Antibody side chains against a mixed polar and hydrophobic site

This site on a bacterial cytoplasmic protein sets leucine and methionine side chains beside glutamates and an asparagine. A binder must cover the oily surface while giving partners to any polar groups it takes out of water.

Target sequence: MPNTADKQTSPQQELIDAINQIMPFGKYQGRRLLELPEPYLVWFHKEGFPNNKLGRQLALIYEVKLNGLEGMLKPLLKRKAPK

Starting antibody Fv: VH: QVQLVQSGAEVKKPGSSVKVSCKASGYTSLHSLISWVRQAPGQGLEYLGYINPSDGETNYNEKFKGRVTITADKSTSTAYMELSSLRSEDTAVYYCARSLFILGKLTSGTVWGQGTMVTVSS VL: DVVMTQSPLSLPVTLGQPASISCRSSQSLVSSDGDTYLNWFQQRPGQSPRRLIYKVSNRSSGVPDRFSGSGSGTDFTLKISRVEAEDVGVYYCMQNLQLPLTFGQGTKLEIK

Folding the sequences together gives this model.
């Protein structure tokens, strides 16, 4: 049986995965995490990010936005047709 | 919330070594780095180096290369800075700080430890 | 190494008055991405450094709007519009464009 649990995700791939991850719940369900509003992430930070993979992704996106790095990451968003 | 808690003050003799710990609590990621900075009494801030705890990658300020070793223990979320061949000029407060490394950019430290006073007394 | 030079090194200020601190880098801090990687830190007496400003003019969360940063290329300024008692401390500029990270010498702000 294939087991990929031990493969180490590169920092670049983890970053690409995080920015493209779809928010699975809440007010902005369905948006990519990079596209979440900064105030929402600030609120999440104050309340505490979930203790799981999504929470780590949210925390990474929070820090990206607080350091003004959002613009350099936009080109790495997966292409999709405009809605 | 991310916090960095450092080990307690140390008094050392010249020629010995010191190892300062920095325990991170809260969120960490593959992009998180622990940087080390020192401040001699009445002086400014000086960068020593960093470690990426996820893969062990390090960078050292060439001024200290050969005397500074930075390590990390992922299981305890703790980074360590060891300075060898201590001299009186190494008397300083040693800080750890958390940064991100994203697409070749190292962010400035947003979270700092409380500092560890190391006194080298001859 | 990028040399960061601050002036003044000592800055006595009357409460409620403005303060201005200058920082010059030995080479441009502009990255190929178009951003400029200059930061300002505050260190209150007995405390760890605290980031005030990143990328020249962006205030960190929780930093009062009386702090502002400006500049370009190699010349940068931190301004405090009205100095308050809690602003006493040492201010450092720092570049994070390239390693090693380097700091200015610090500017000690005091109330006179």
């Amino acid at each position: 049986m294939p087991n990929t649990a031990d493969k180490q995700t590169s920092p670049q791939q983890e970053l690409i995965d995080a920015i493209n991850q779809i928010m699975p719940f809440g007010k902005y369900q369905g948006r990519r995490l990079l596209e979440l509003p900064e105030p929402y992430l600030v609120w999440f930070h104050k309340e505490g990010f979930p203790n799981n993979k999504l929470g780590r992704q949210l925390a990474l996106i929070y820090e990206v936005k607080l350091n003004g790095l959002e613009g350099m990451l936009k080109p790495l968003l997966k292409r999709k047709a405009p809605k | 919330q991310v916090q960095l808690v450092q080990s307690g003050a140390e008094v050392k003799k010249p020629g010995s070594s010191v190892k300062v710990s920095c325990k991170a609590s809260g969120y960490t990621s593959l992009h998180s780095l622990i940087s080390w900075v020192r401040q001699a009494p009445g002086q400014g801030l000086e960068y020593l180096g960093y470690i990426n705890p996820s893969d062990g990658e390090t960078n050292y300020n060439e001024k200290f290369k050969g005397r500074v070793t930075i390590t990390a223990d992922k299981s305890t979320s703790t980074a360590y800075m060891e300075l060898s061949s201590l001299r009186s000029e190494d008397t300083a407060v040693y800080y750890c700080a958390r940064s991100l490394f994203i697409l070749g950019k190292l962010t400035s430290g947003t979270v700092w430890g409380q500092g560890t006073m190391v006194t080298v007394s001859s | 190494d990028v040399v960061m030079t601050q002036s003044p090194l000592s800055l006595p200020v009357t409460l409620g008055q403005p303060a201005s601190i200058s920082c010059r880098s030995s080479q441009s801090l502009v990255s190929s991405d178009g951003d400029t990687y200059l930061n300002w830190f505050q260190q209150r007496p007995g405390q760890s450094p605290r980031r005030l400003i990143y990328k020249v003019s962006n205030r960190s969360s929780g930093v009062p709007d009386r702090f502002s940063g400006s500049g370009s290329g190699t010349d940068f300024t931190l301004k405090i519009s009205r100095v308050e008692a809690e602003d006493v401390g040492v201010y450092y500029c720092m570049q994070n464009l390239q390693l090693p990270l380097t700091f200015g010498q610090g500017t000690k702000l005091e109330i006179k």

All structures and binding effects here are model predictions, not experimental findings. Numbering is sequential along each chain, and antibody residues are marked heavy or light. Each variant is made from and compared with the reference, the best design so far.

1. Heavy L103→I alters a CDR-H3 leucine that rests on target L15, M72 and L73. The predicted interaction is essentially unaffected. Isoleucine meets the same three residues, so this patch seems to tolerate a different branch point. The start remains the reference.

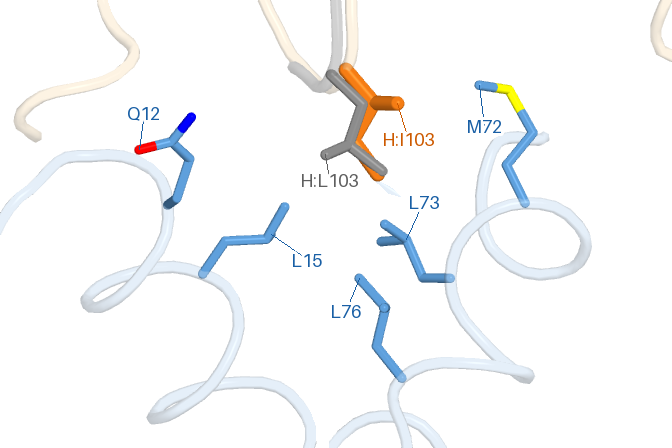
Heavy L103→I beside target L15, M72 and L73, with the old side chain gray, the new one orange and target residues blue. Only one of the repeated predictions is pictured each time, with dashes for its possible hydrogen bonds; the description keeps to bonds found in a majority of the models.

2. Heavy I102→Y and L103→R replace neighbours, the first touching target L69 and the second target L15, M72 and L73. Of the two designs, the reference is the better predicted binder. The variant cannot be placed reliably. Charge on an oily patch is a plausible cost, as is tyrosine's bulk.

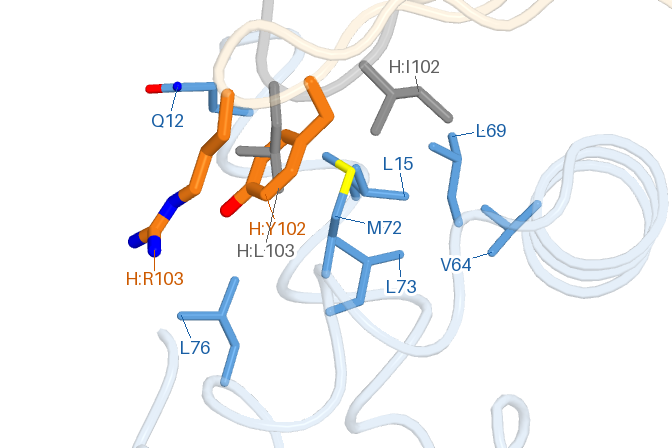
Heavy I102→Y and L103→R near target L15, L69, M72 and L73.

3. Heavy L103→I returns to the same patch, now with light Y54→L. This framework tyrosine covers target L66, N67 and G68 and hydrogen-bonds to the L66 backbone. Predicted affinity is about level, and the reference stays. Isoleucine keeps its contacts, while light L54 reaches only target N67, suggesting that the tyrosine's hydrogen bond is dispensable.

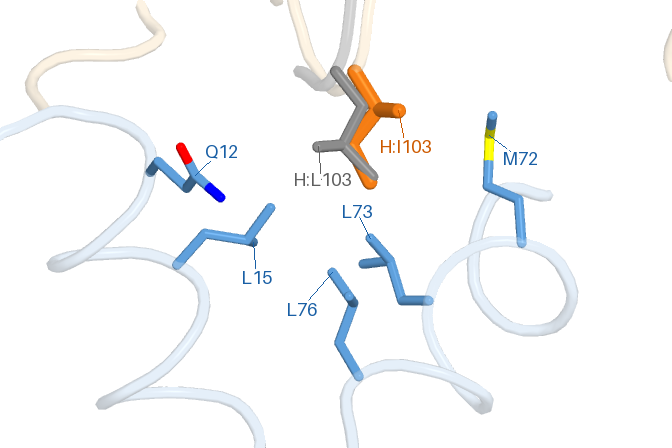
Heavy L103→I with target L15, M72 and L73.

4. Heavy S54→T changes a serine with no lasting target contact, and heavy S108→K one that grazes target N67. The modelled interaction suffers, and neither is kept. No dependable structure emerges, so contacts cannot explain the loss.

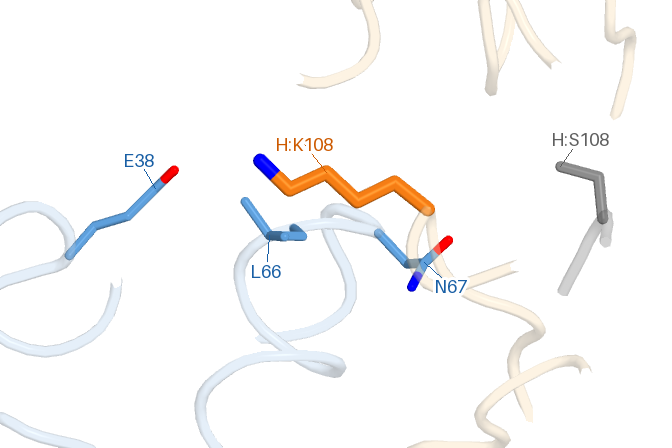
Heavy S108→K, laid onto the reference pose, near target E38, L66 and N67.

5. Heavy S32→H changes a CDR-H1 serine with no steady partner, and heavy K105→R a lysine lying against target M72. Of the two designs, the variant is expected to bind better and becomes the reference. Heavy H32 hydrogen-bonds to target E63, and heavy R105 retains the methionine contact. The new bond is a likely contributor, though both residues changed together and other contacts shift too.

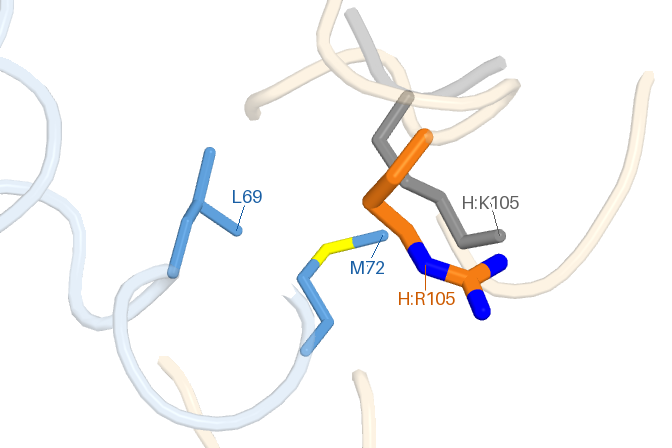
Heavy K105→R beside target L69 and M72.

6. Heavy L100→W enlarges a leucine touching target E63 and V64, while light Y37→F removes the hydroxyl from a ring skimming target L69 and M72. Predicted affinity falls, and both are dropped. The tryptophan lies against target L15 and L69 instead, the antibody shifts, and heavy H31 loses its bond to the target P11 backbone. The larger ring may not fit the leucine's space.

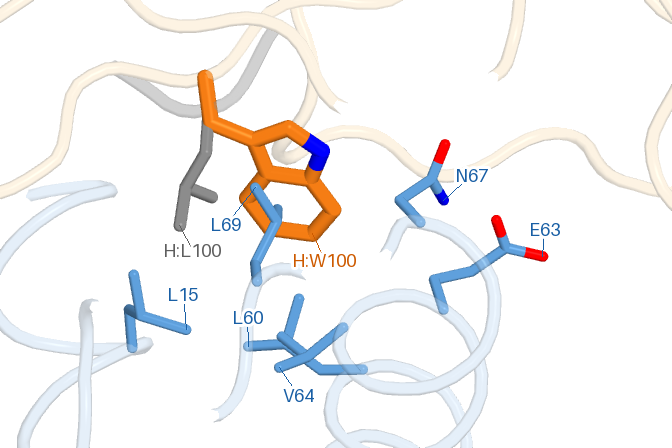
Heavy L100→W among target L15, E63, V64 and L69, with the old binder laid onto the new pose.

7. Heavy L30→S shortens a leucine touching target P11 and E14. Heavy H31→Y replaces a histidine that contacts target P11, L15 and L60 and hydrogen-bonds to E14 and the P11 backbone. The computed interaction is much the same, so the reference stands. Serine makes only glancing contact, while tyrosine keeps the packing and bonds to the backbones of target P11 and L15. Gains and losses may cancel.

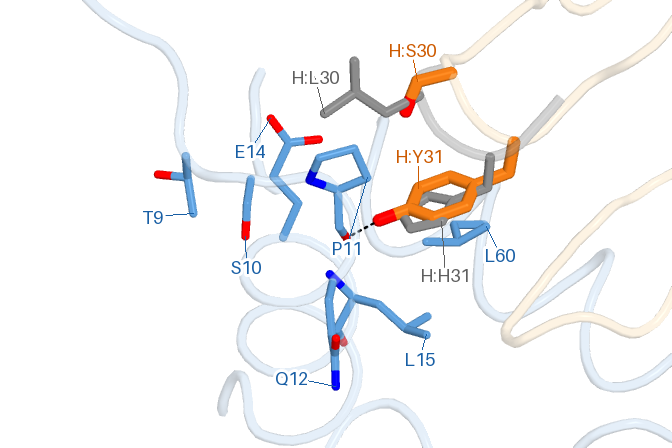
Heavy L30→S and H31→Y near target P11, E14, L15 and L60.

8. Heavy L30→R alone replaces that leucine beside target P11 and E14. The better predicted binder is the variant, which becomes the reference. Arginine still covers target P11 and adds a salt bridge to E14 and a hydrogen bond to the T9 backbone. Its long stem and charged tip appear to suit this mixed surface, outweighing lost contacts at heavy Y27 and H31.

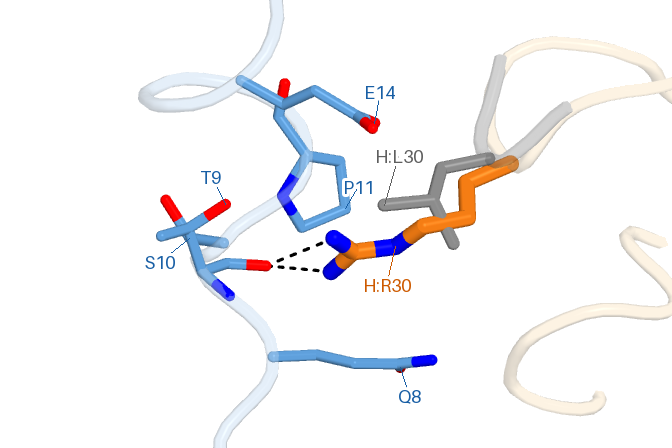
Heavy L30→R with target T9, P11 and E14.

9. Heavy R98→S replaces an arginine salt-bridged to target E63, and light D35→E lengthens an aspartate that brushes target G68. Expected affinity drops, and the reference is retained. Neither new residue holds a target contact, and the missing salt bridge is the likelier cause.

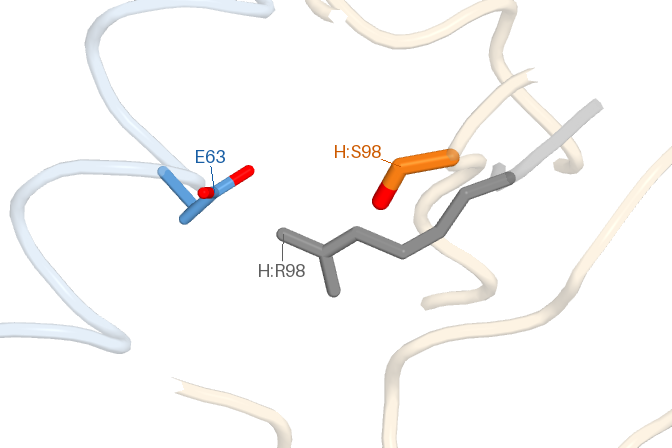
Heavy R98→S beside target E63.

10. Heavy L106→I alters a residue without steady target contact, while light Y37→W enlarges the ring at the edge of target L69 and M72. The predicted interaction benefits, and both are carried forward. Tryptophan now packs against those two residues, whereas heavy I106 still has no partner. Better hydrophobic coverage is the probable reason, although the tryptophan is not tested alone.

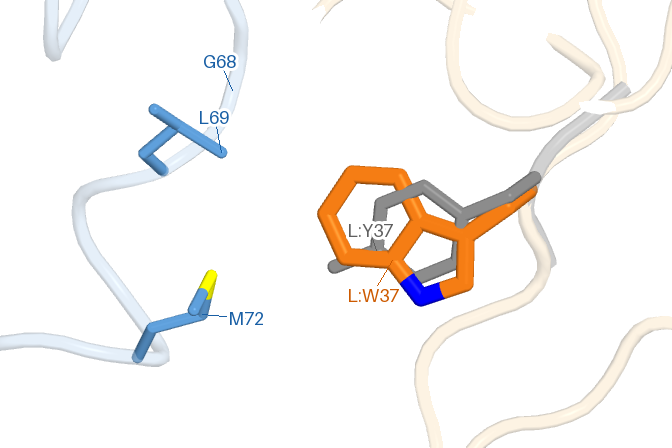
Light Y37→W near target G68, L69 and M72.

11. Heavy L103→F replaces the leucine, which now touches target Q12, L15, M72 and L73. Neither design is clearly the better predicted binder, so leucine stays. Phenylalanine trades target M72 for L76, and light W37 also loses that methionine. The ring seems to redistribute packing without improving it.

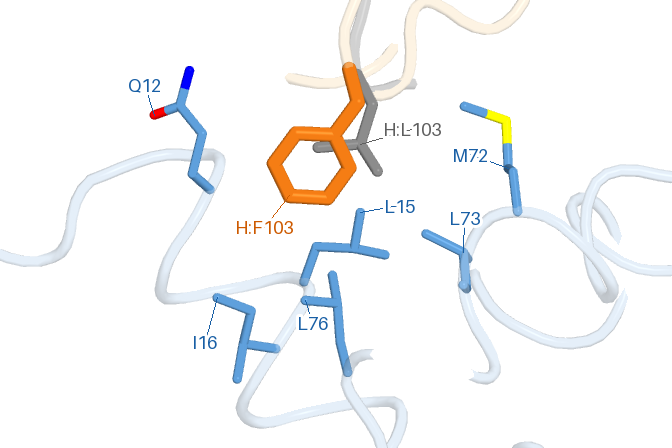
Heavy L103→F among target L15, M72, L73 and L76.

12. Heavy R30→S and H32→S replace the arginine paired with target E14 and the histidine bonded to target E63. Predicted affinity goes down, and neither is kept. Heavy S30 hydrogen-bonds to target E14 but offers no charge, and heavy S32 has no stable contact. Poorer engagement of both glutamates probably explains the result.

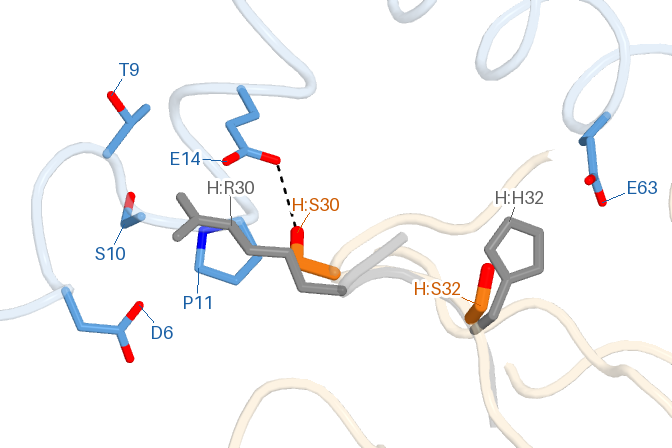
Heavy R30→S and H32→S with target P11, E14 and E63.

13. Heavy R30→Q neutralizes the partner of target E14, and heavy I102→F enlarges a residue set against target L15, L69 and L73. The modelled interaction suffers greatly, and the reference holds. Glutamine keeps hydrogen bonds but loses the salt bridge. Phenylalanine reaches target L60 and V64, while heavy L100 loses target V64 and L69. Lost charge pairing and crowding may both contribute.

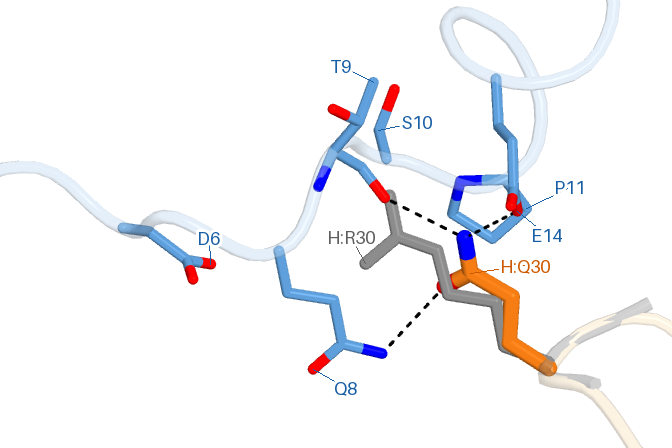
Heavy R30→Q near target T9, P11 and E14.

14. Heavy H31→K replaces the histidine touching target P11 and L60 and bonded to E14. Light K55→Q replaces a lysine bonded to the target G68 backbone. Of the two designs, the reference is by far the better predicted binder. With no trustworthy pose for the variant, the loss cannot be traced to either replacement.

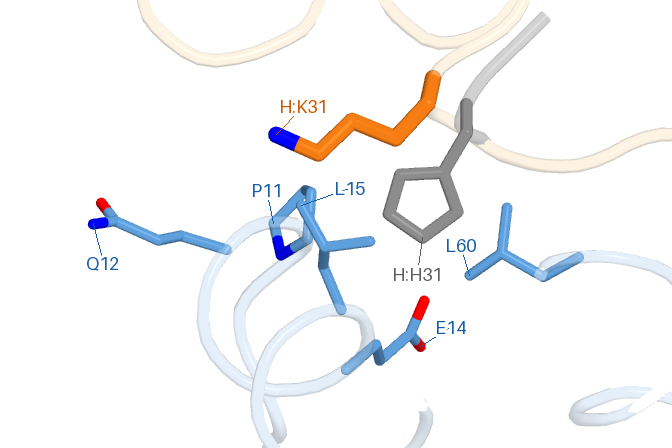
Heavy H31→K beside target P11, E14 and L60.

15. Heavy T107→V and S108→I remove hydroxyls from a threonine against target N67 and L69 and a serine just reaching N67. Predicted affinity rises, making this the reference. Valine keeps both contacts, isoleucine has no steady one, and heavy L100 exchanges target V64 for N67. These contacts do not readily explain the gain, though valine may better suit the nearby leucine.

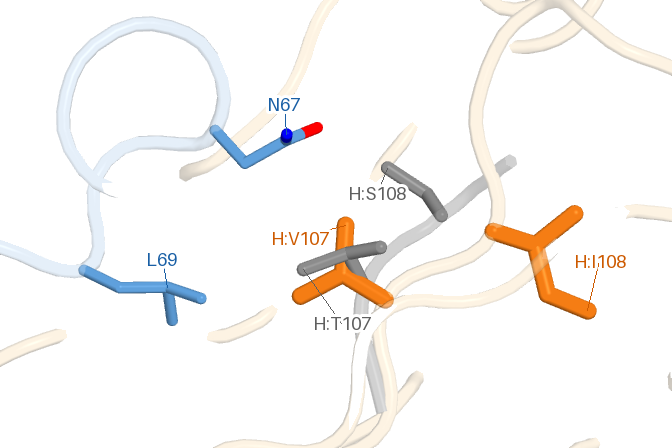
Heavy T107→V and S108→I with target N67 and L69.

16. Heavy Y27→F alters a tyrosine resting on target A59, and heavy R30→H the arginine engaging target T9, P11 and E14. The computed interaction suffers, so both are set aside. Phenylalanine loses its contact, histidine scarcely reaches target E14, and heavy H31 loses its bond to that glutamate. Shorter and mostly neutral, histidine seems a poor substitute for arginine here.

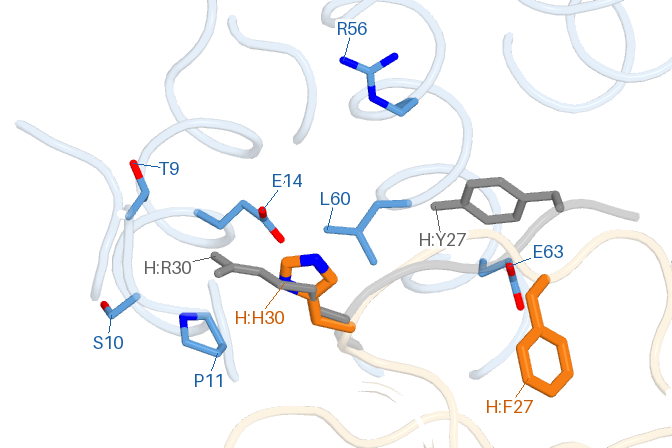
Heavy Y27→F and R30→H near target P11, E14, R56 and L60.

17. Heavy R30→I and H32→D again replace partners of target E14 and E63. The better predicted binder is the reference. Isoleucine touches target P11 and E14 without pairing with the charge. Aspartate makes no lasting contact and may be repelled by target E63.

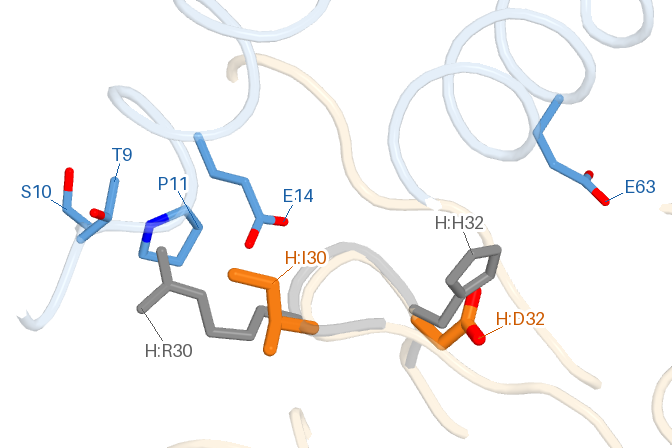
Heavy R30→I and H32→D with target P11, E14 and E63.

The best design overall is variant 15, predicted to bind far better than the start. It carries heavy L30→R, S32→H, K105→R, L106→I, T107→V and S108→I, with light Y37→W.

Final sequence: VH: QVQLVQSGAEVKKPGSSVKVSCKASGYTSRHHLISWVRQAPGQGLEYLGYINPSDGETNYNEKFKGRVTITADKSTSTAYMELSSLRSEDTAVYYCARSLFILGRIVIGTVWGQGTMVTVSS VL: DVVMTQSPLSLPVTLGQPASISCRSSQSLVSSDGDTWLNWFQQRPGQSPRRLIYKVSNRSSGVPDRFSGSGSGTDFTLKISRVEAEDVGVYYCMQNLQLPLTFGQGTKLEIK

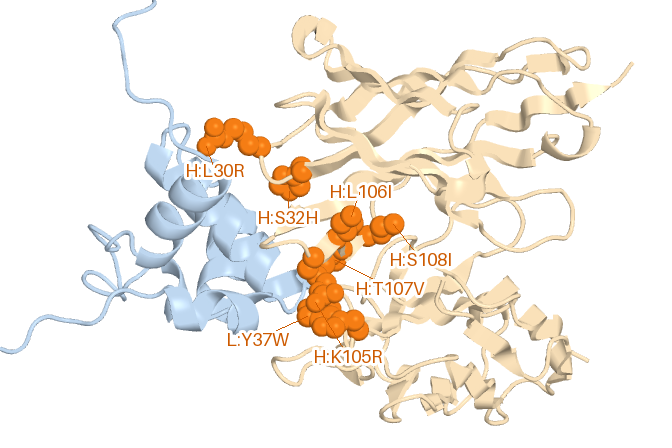
The whole final complex, with the target pale blue, the binder pale orange and side chains that differ from the start as orange spheres.

The predictions favor a binder that partners both glutamates. Heavy R30 and H31 engage target E14, and heavy R98 and H32 engage target E63, giving each a salt bridge and a hydrogen bond. Of these, only heavy R30 is supported by a single replacement.

On the oily surface around target L15, L69, M72 and L73, they favor aliphatic side chains at heavy 100, 102, 103 and 107 and a broad ring at light 37. Heavy 103 accepts leucine, isoleucine or phenylalanine. Light R51 and K55 add hydrogen bonds to target N67 and G68, while light 54 tolerates leucine. The warnings come from paired replacements and are less certain: avoid removing the glutamates' arginine partners, putting large rings at heavy 100 or 102, or introducing lysine at heavy 31, aspartate at heavy 32 or arginine at heavy 103.